Substitutions in an antibody against a MIP18 family-like domain-containing protein

The starting design is an antibody Fv, a pair of heavy-chain and light-chain variable domains, with no reliably predicted position on its target, a MIP18 family-like domain-containing protein. All structures and binding effects here come from building and assessing interfaces by computer, not from measurement.

Target sequence: MSVETPPMEGAPLIRPSSTDHPLHEQIVEACRSVFDPEIPVNIYDLGLIYTIEISDEAEVDIIMTLTAPGCPVAGEMPGWVAEAVEPLPGVKQVNVALTWEPPWGMEMMSDEARLELGFM

Starting design: VH: QVQLVQSGAEVKKPGSSVKVSCKASGGTFDDLSFSWVRQAPGQGLEYLGYILVMLGYSRYNQKFKGRVTITADKSTSTAYMELSSLRSEDTAVYYCARGDEDGYYGSKLAYWGQGTMVTVSS VL: DVVMTQSPLSLPVTLGQPASISCRSSQSVLYNGRVNLLYWFQQRPGQSPRRLIYKASNRSSGVPDRFSGSGSGTDFTLKISRVEAEDVGVYYCMQSVEFPYTFGQGTKLEIK

Structure prediction before any mutation:
Amino acid sequence: MSVETPPMEGAPLIRPSSTDHPLHEQIVEACRSVFDPEIPVNIYDLGLIYTIEISDEAEVDIIMTLTAPGCPVAGEMPGWVAEAVEPLPGVKQVNVALTWEPPWGMEMMSDEARLELGFM
Amino acid sequence: QVQLVQSGAEVKKPGSSVKVSCKASGGTFDDLSFSWVRQAPGQGLEYLGYILVMLGYSRYNQKFKGRVTITADKSTSTAYMELSSLRSEDTAVYYCARGDEDGYYGSKLAYWGQGTMVTVSS
Amino acid sequence: DVVMTQSPLSLPVTLGQPASISCRSSQSVLYNGRVNLLYWFQQRPGQSPRRLIYKASNRSSGVPDRFSGSGSGTDFTLKISRVEAEDVGVYYCMQSVEFPYTFGQGTKLEIK
């Protein structure tokens, strides 16, 4: 269920992900094309993508969060992520779900995002 | 219900600094962005910058070249804007503003303070 | 910086008649291909600005339905279906698609 990898300093994907799958890197780059409306960093480097799971049938399940606690479940950003990933060659299906556990924090940002925002 | 109450008018000499406060009530302070906008006499509106209170992240209009600092104090629900190296052209009314509950994205500047007149004269 | 250009800059209107204000941006204000980050503000004489419209067409709470916003991409319009005396003031558009966020020059609405 919940995989309790402690938030790694500077590392996105705080939950286990299908990192060995051939589509993984393309999906990461698709996530990097999506930006937070108020923070000038893409959502992958911001640490909003908690996991990317890819089945043998190339069905993609992404679990993500938002930076504001208590944000409405119907936020538009999951749709933006799905639209970035869905057209990738080889992707059969994309599901993007929100979670609030664990709550997002600054420690989930990549080192480059922290540097870009002036926190380092 | 949401109120933004700003500090009083100030008269300053060129080269000095001013710090304007904006006390918020009637909403959650920590989850919000607060913006600062100014208006010189008889002129239009000019955006200075904002702070995301949860992160302590501030972003500034580069036109001001590091003269602007925007901060927040969660314990008093107060945002601040400091403008240094004041010039006569900085004479303006300075407003704070915030988004609303629909403001996760695309809903900025929903509520405004009353404005603070800053006059810079020798 | 994105330049926001309003027209007209001065708008005399007869009470009860419609009014229309144009705002054009130097770049599209369509964020992520989906949302026009375009705002309209009203500033009555001696008062703080008041937001009328956000996301190009959404009325803020408490704004009368005689105010409406329309447009997409680079061309936007604020309409007042029937001007009332309390509508006197200056109207500004603003974009929040690219920092720094920028306002139009303002359109002064007066009763003639």

Residues are numbered sequentially along each chain, not by an antibody convention. Each variant is made from, and compared with, the best design so far, called the template.

Problem: In which direction does heavy-chain L55W push predicted binding?

Solution: Downward. This CDR-H2 leucine becomes a much larger aromatic residue. Neither version settles into a dependable pose, so contacts cannot explain the drop. The starting design remains the template.

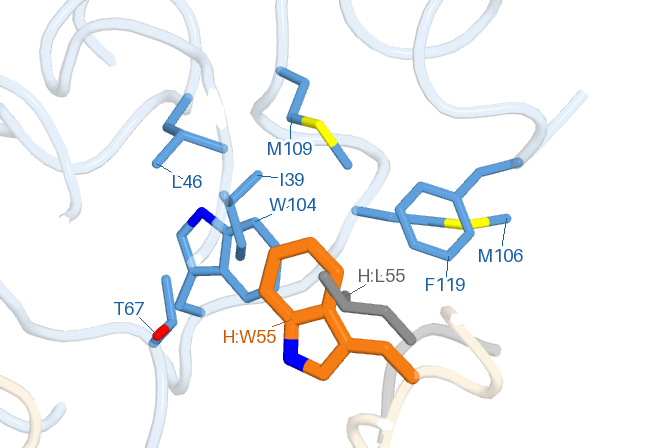
Heavy-chain L55W is shown with the old side chain in gray, the new one in orange and target residues, including I39, T67 and W104, in blue. Throughout, dashed lines are the polar contacts of just the one model drawn; some don't hold up in repeat predictions, and the text doesn't count them.

Problem: After heavy-chain Y57T and Y104K, how well is the antibody expected to bind?

Solution: Probably less well than before. CDR-H2 trades an aromatic ring for a small polar side chain, and CDR-H3 trades another for a flexible, charged one. There is no trustworthy pose to interpret, and the two effects cannot be separated. Neither substitution is kept.

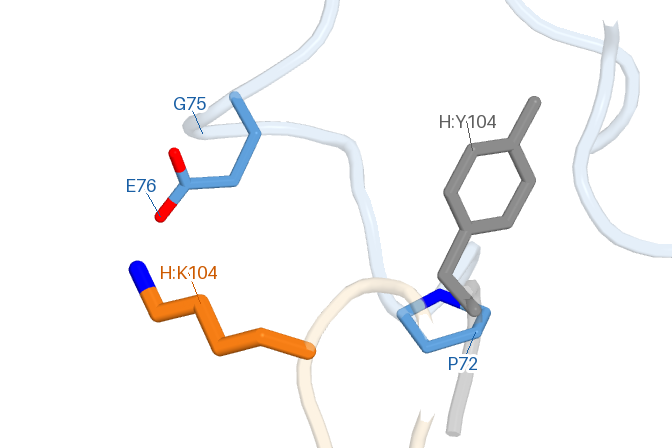
Heavy-chain Y104K is shown near target P72, G75 and E76, with the old binder laid onto the new pose.

Problem: Should the heavy-chain L55F variant bind the target worse than the template?

Solution: Yes, it is predicted to bind worse. Like tryptophan, phenylalanine adds aromatic bulk to this CDR-H2 position and leaves the antibody's placement uncertain. A larger hydrophobic group seems unsuitable, though no contacts show why. The template is unchanged.

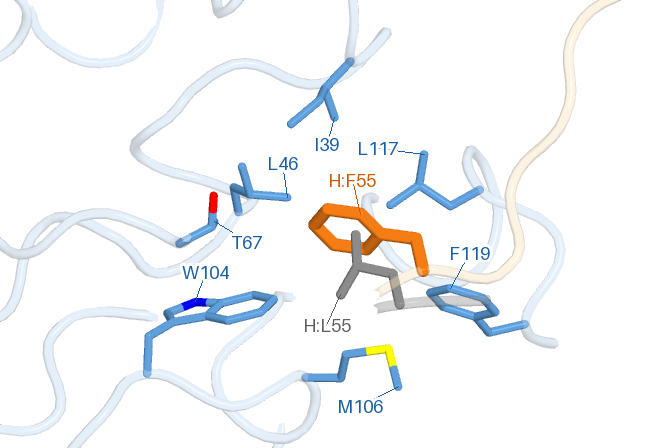
Heavy-chain L55F is shown among target residues including I39, T67, W104 and F119.

Problem: Does heavy-chain L55Q impair modelled binding?

Solution: No, it improves it. The antibody now takes a defined pose, in which the glutamine lies against target T67 and hydrogen-bonds to it. An amide can satisfy a polar partner in a way that leucine and the two aromatics apparently do not, which plausibly explains the gain. This variant becomes the template.

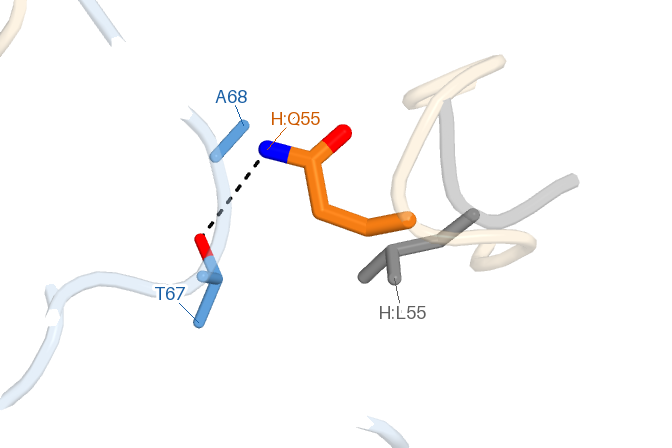
Heavy-chain L55Q is shown beside target T67 and A68, with the old binder superimposed on the new pose.

Problem: Can you say whether heavy-chain F29M raises predicted binding?

Solution: It doesn't; the prediction is about flat. Neither phenylalanine nor methionine at this CDR-H1 position keeps a consistent contact with the target, so the exchange probably matters little to the interface. The template keeps phenylalanine.

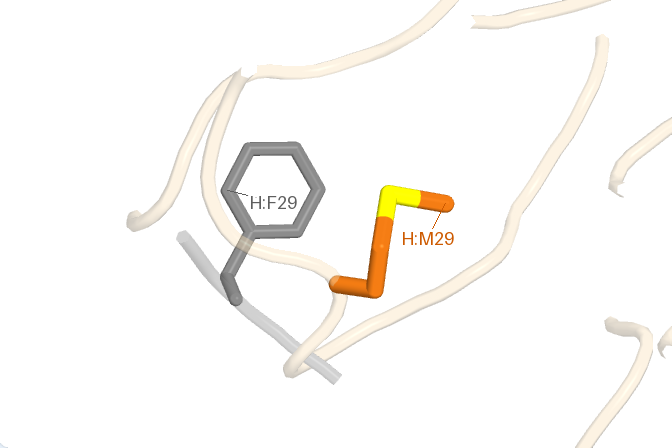
Heavy-chain F29M is shown with the old binder laid onto the new pose and no target residue close enough to draw.

Problem: In which direction do heavy-chain Q55F and light-chain N32I push computed binding?

Solution: Sharply downward. In the template, heavy-chain Q55 hydrogen-bonds to target T67, and light-chain N32 in CDR-L1 rests against target W80. With both amides replaced by hydrophobic groups, the pose becomes uncertain. Losing the glutamine's bond is a likely contributor, but the light-chain share is unknown. Both substitutions are dropped.

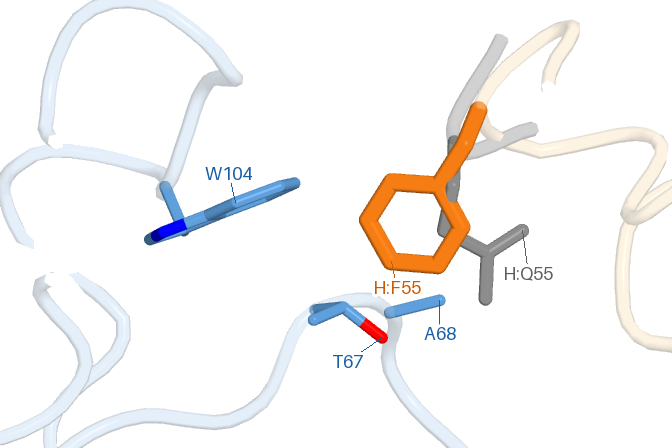
Heavy-chain Q55F is shown near target T67, A68 and W104, with the variant laid onto the template's pose.

Problem: After heavy-chain L52Y, how well is the antibody predicted to bind?

Solution: Probably far less well than before. The CDR-H2 leucine fits against target E38 and I39, whereas the tyrosine variant finds no reliable placement. A long, rigid ring may be too much for the space beside this target loop. Leucine stays.

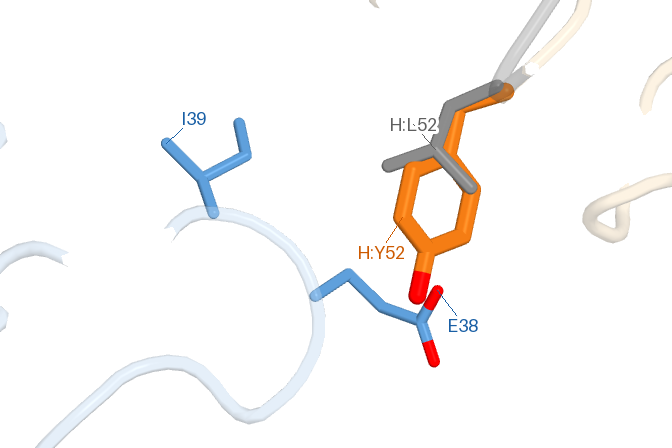
Heavy-chain L52Y is shown beside target E38 and I39, with the variant superimposed on the template's pose.

Problem: Should the variant with heavy-chain M54V and Y105R bind worse than the template?

Solution: Yes, far worse by prediction. Heavy-chain M54 in CDR-H2 touches target A68, while heavy-chain Y105 in CDR-H3 lies against target P37, A74, M77 and W80. The variant has no dependable pose. Arginine's charge probably suits that largely hydrophobic patch poorly, although the shorter, branched valine could also contribute. Neither is carried forward.

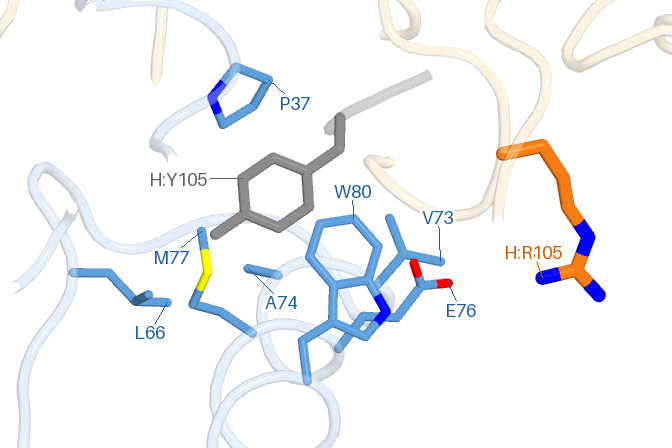
Heavy-chain Y105R is shown near target P37, A74, M77 and W80, with the variant laid onto the template's pose.

Problem: Does heavy-chain R59F impair predicted binding?

Solution: Yes, the computed loss is large. This CDR-H2 arginine leans on target P40, and with phenylalanine the antibody's position is no longer clear. Aromatic rings often sit well against proline, so that contact alone does not explain the result; arginine's flexibility or charge may matter. The template keeps arginine.

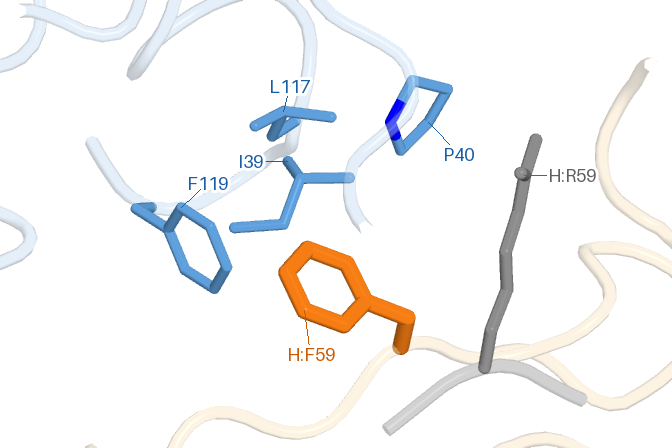
Heavy-chain R59F is shown with target I39, P40, L117 and F119.

Problem: Can you say whether light-chain Y31F raises modelled binding?

Solution: It does, by a wide margin. The CDR-L1 tyrosine lies against target F35, D36, P37 and W80 and hydrogen-bonds to the backbone of the first two. Phenylalanine gives up those bonds but keeps the packing. Meanwhile, heavy-chain Y105 gains contact with target E76, and light-chain N32 with target V34 and F35. Removing the hydroxyl may let the loops settle more snugly and spare the cost of burying a polar group. This variant becomes the template.

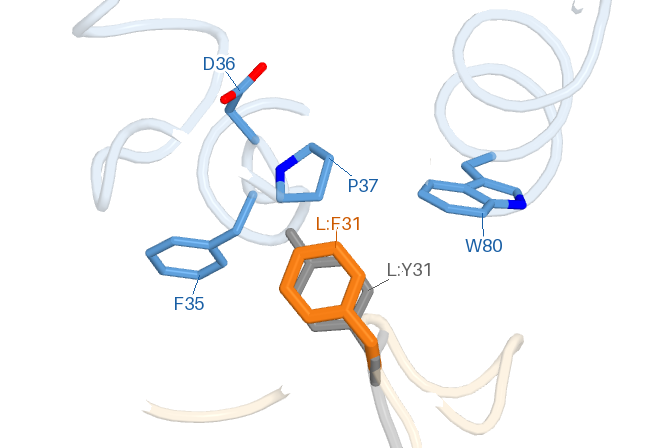
Light-chain Y31F is shown against target F35, D36, P37 and W80.

Problem: In which direction do heavy-chain D31Y and M54Y push predicted binding?

Solution: Upward. In CDR-H1, an aspartate that only grazes target A68 becomes a tyrosine resting on target P69. In CDR-H2, the methionine, which in this template touches target P69, becomes a tyrosine spanning target T67, A68 and P69. Broad rings plausibly cover this loop of small, uncharged residues better, though the pair does not reveal each one's share. Both enter the template.

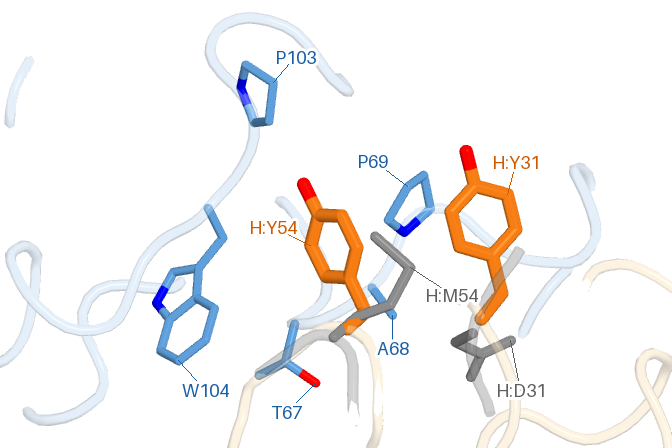
Heavy-chain M54Y and D31Y are shown with target T67, A68, P69, P103 and W104.

Problem: After heavy-chain Y54M and Y57F, how well is the antibody expected to bind?

Solution: Probably less well than before. Methionine keeps the contact with target P69 but loses target T67 and A68. Heavy-chain F57 still meets target I39, P40 and M106, but touches target L117 in place of F119. Heavy-chain Y104 also loses its bond to the backbone of target T67 and its contact with target M77. Thinner coverage of the target loop is a reasonable explanation, but neither substitution is isolated. Both tyrosines stay.

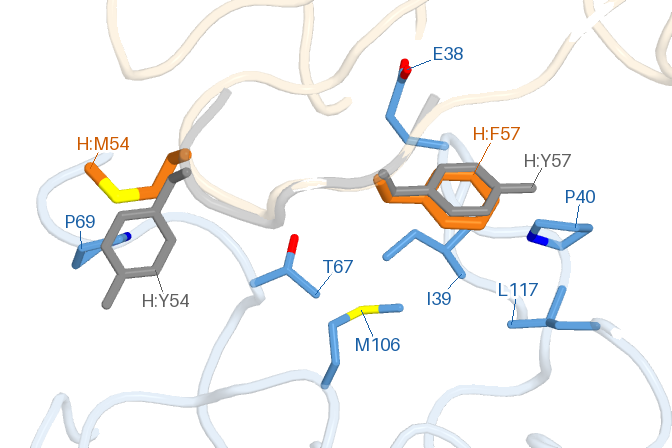
Heavy-chain Y57F and Y54M are shown with target residues including I39, P40, T67, P69 and M106.

Problem: Should the light-chain N32Q variant bind worse than the template?

Solution: No, it is predicted to bind about the same. Asparagine touches target V34, F35 and W80 and hydrogen-bonds to the backbone of target F35. The longer glutamine keeps that bond and adds one to the backbone of target S33, but its packing narrows to target F35. Elsewhere, heavy-chain Y54 gains a bond to the backbone of target W104 and heavy-chain K108 gains packing against target E38, while light-chain R34 loses packing against target E83. Gains and losses seem to cancel, and asparagine stays.

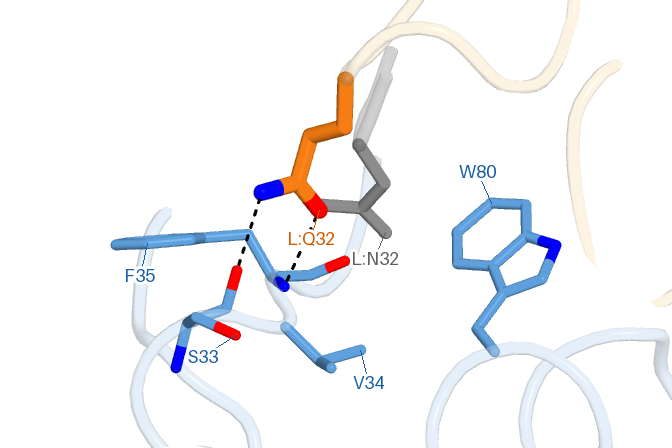
Light-chain N32Q is shown beside target S33, V34, F35 and W80.

Problem: Does heavy-chain Y54D impair computed binding?

Solution: Yes, it is predicted to weaken it. Where tyrosine covers target T67, A68 and P69, the short, charged aspartate merely brushes the proline. Heavy-chain Q55 and Y104 lose their hydrogen bonds to target T67. New contacts, from heavy-chain Y31 to target A68 and from heavy-chain Y104 to target E38 and A68, apparently do not compensate. This single substitution suggests that the ring's coverage matters, and the template keeps it.

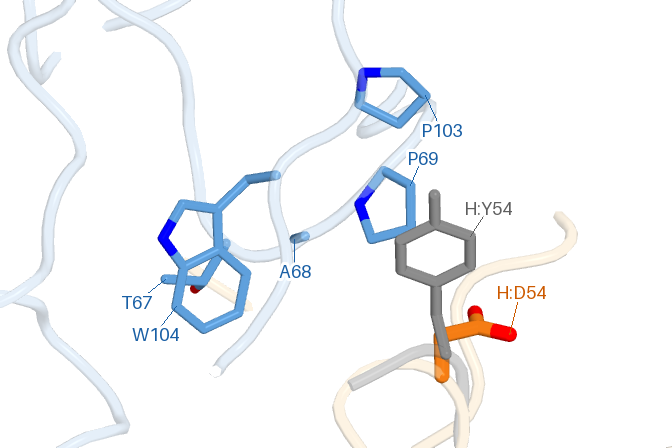
Heavy-chain Y54D is shown with target T67, A68, P69, P103 and W104.

Problem: Can you say whether heavy-chain S58T raises predicted binding?

Solution: It doesn't; the prediction is roughly level. Neither small hydroxyl-bearing residue makes lasting contact with the target from this CDR-H2 position. Heavy-chain Y104 loses its bonds to target T67 and its contact with target M77 at no evident cost, so those interactions may not be decisive in the other variants that lose them. Serine stays.

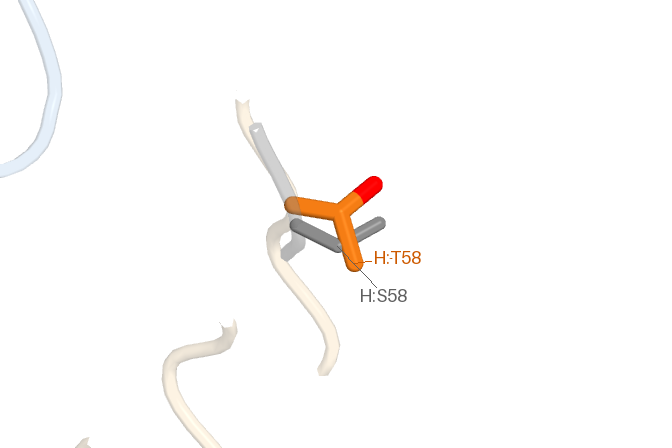
Heavy-chain S58T is shown with no target residue near enough to draw.

Problem: In which direction does heavy-chain Y31I push modelled binding?

Solution: Nowhere much; it stays put. Tyrosine rests on target P69, while isoleucine only skims it. Heavy-chain Y104 also loses its bond to target D36 and its contact with target M77. The CDR-H1 ring therefore looks dispensable, at least when a hydrophobic residue replaces it. The template is unchanged.

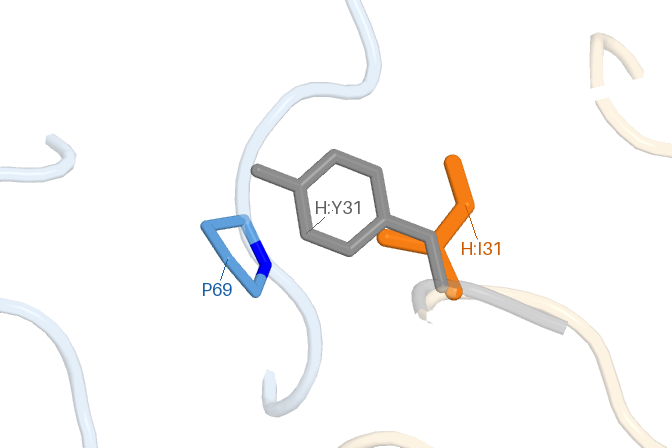
Heavy-chain Y31I is shown beside target P69.

Problem: After heavy-chain L52H and Y105K, how well is the antibody predicted to bind?

Solution: Probably less well than before. Histidine keeps leucine's contact with target E38, loses target I39, and touches and hydrogen-bonds to target T67. Lysine meets only target E38, giving up the tyrosine's contacts with target P37, E76 and W80 and its bond to the backbone of target M77.

Nearby hydrogen bonds also shift. Heavy-chain S33 gains one to target E38, heavy-chain Q55 moves from the side chain of target T67 to the backbone of target T67 and W104, and heavy-chain Y104 loses its bond to the backbone of target T67. The new polar contacts may not repay the lost hydrophobic packing, though the two substitutions cannot be judged separately. Neither is kept.

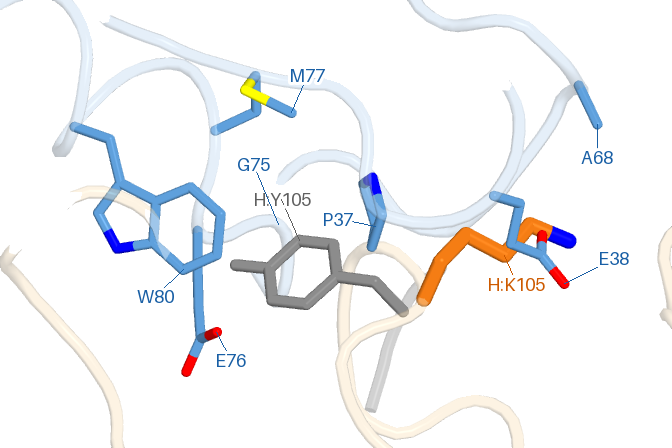
Heavy-chain Y105K is shown with target residues including P37, E38, E76, M77 and W80.

The best design of the series carries heavy-chain D31Y, M54Y and L55Q with light-chain Y31F. It is predicted to bind far better than the starting design, and its interface is modelled with moderate confidence.

Final design: VH: QVQLVQSGAEVKKPGSSVKVSCKASGGTFDYLSFSWVRQAPGQGLEYLGYILVYQGYSRYNQKFKGRVTITADKSTSTAYMELSSLRSEDTAVYYCARGDEDGYYGSKLAYWGQGTMVTVSS VL: DVVMTQSPLSLPVTLGQPASISCRSSQSVLFNGRVNLLYWFQQRPGQSPRRLIYKASNRSSGVPDRFSGSGSGTDFTLKISRVEAEDVGVYYCMQSVEFPYTFGQGTKLEIK

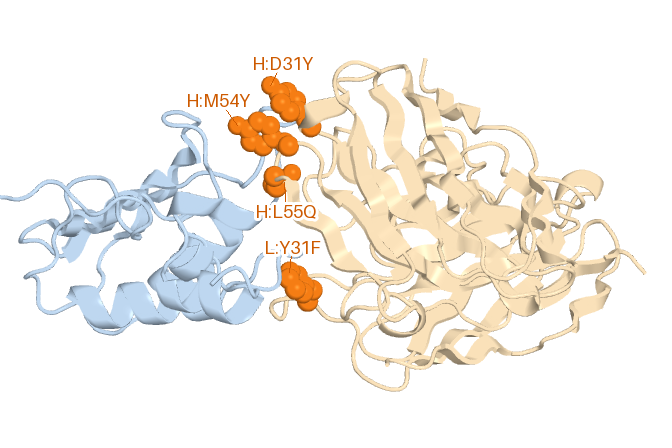
The whole final complex is shown with the target in pale blue, the binder in pale orange and the side chains that differ from the start as orange spheres.

On this target, the predictions favor aromatic packing in two areas. Around target P37 and W80, they favor phenylalanine over tyrosine at light-chain 31, alongside tyrosine at heavy-chain 105. Along target T67 to P69, they favor tyrosine at heavy-chain 54 beside a hydrogen-bonding glutamine at heavy-chain 55.

The favored design also covers target E38 to P40 with a compact leucine at heavy-chain 52, supported by heavy-chain Y50, Y57 and R59, while heavy-chain Y104 hydrogen-bonds to target D36 and T67. Basic residues meet the target's glutamates in modelled salt bridges that no substitution tests directly: heavy-chain K108 with target E38, light-chain K55 with target E76, and light-chain R34 with target E83.

The predictions tolerate either amide at light-chain 32, and methionine, isoleucine and threonine at heavy-chain 29, 31 and 58 respectively. They argue against phenylalanine or tryptophan at heavy-chain 55, tyrosine at heavy-chain 52, aspartate at heavy-chain 54 and phenylalanine at heavy-chain 59. On the weaker evidence of paired substitutions, they also argue against replacing heavy-chain Y104 or Y105 with a positively charged residue.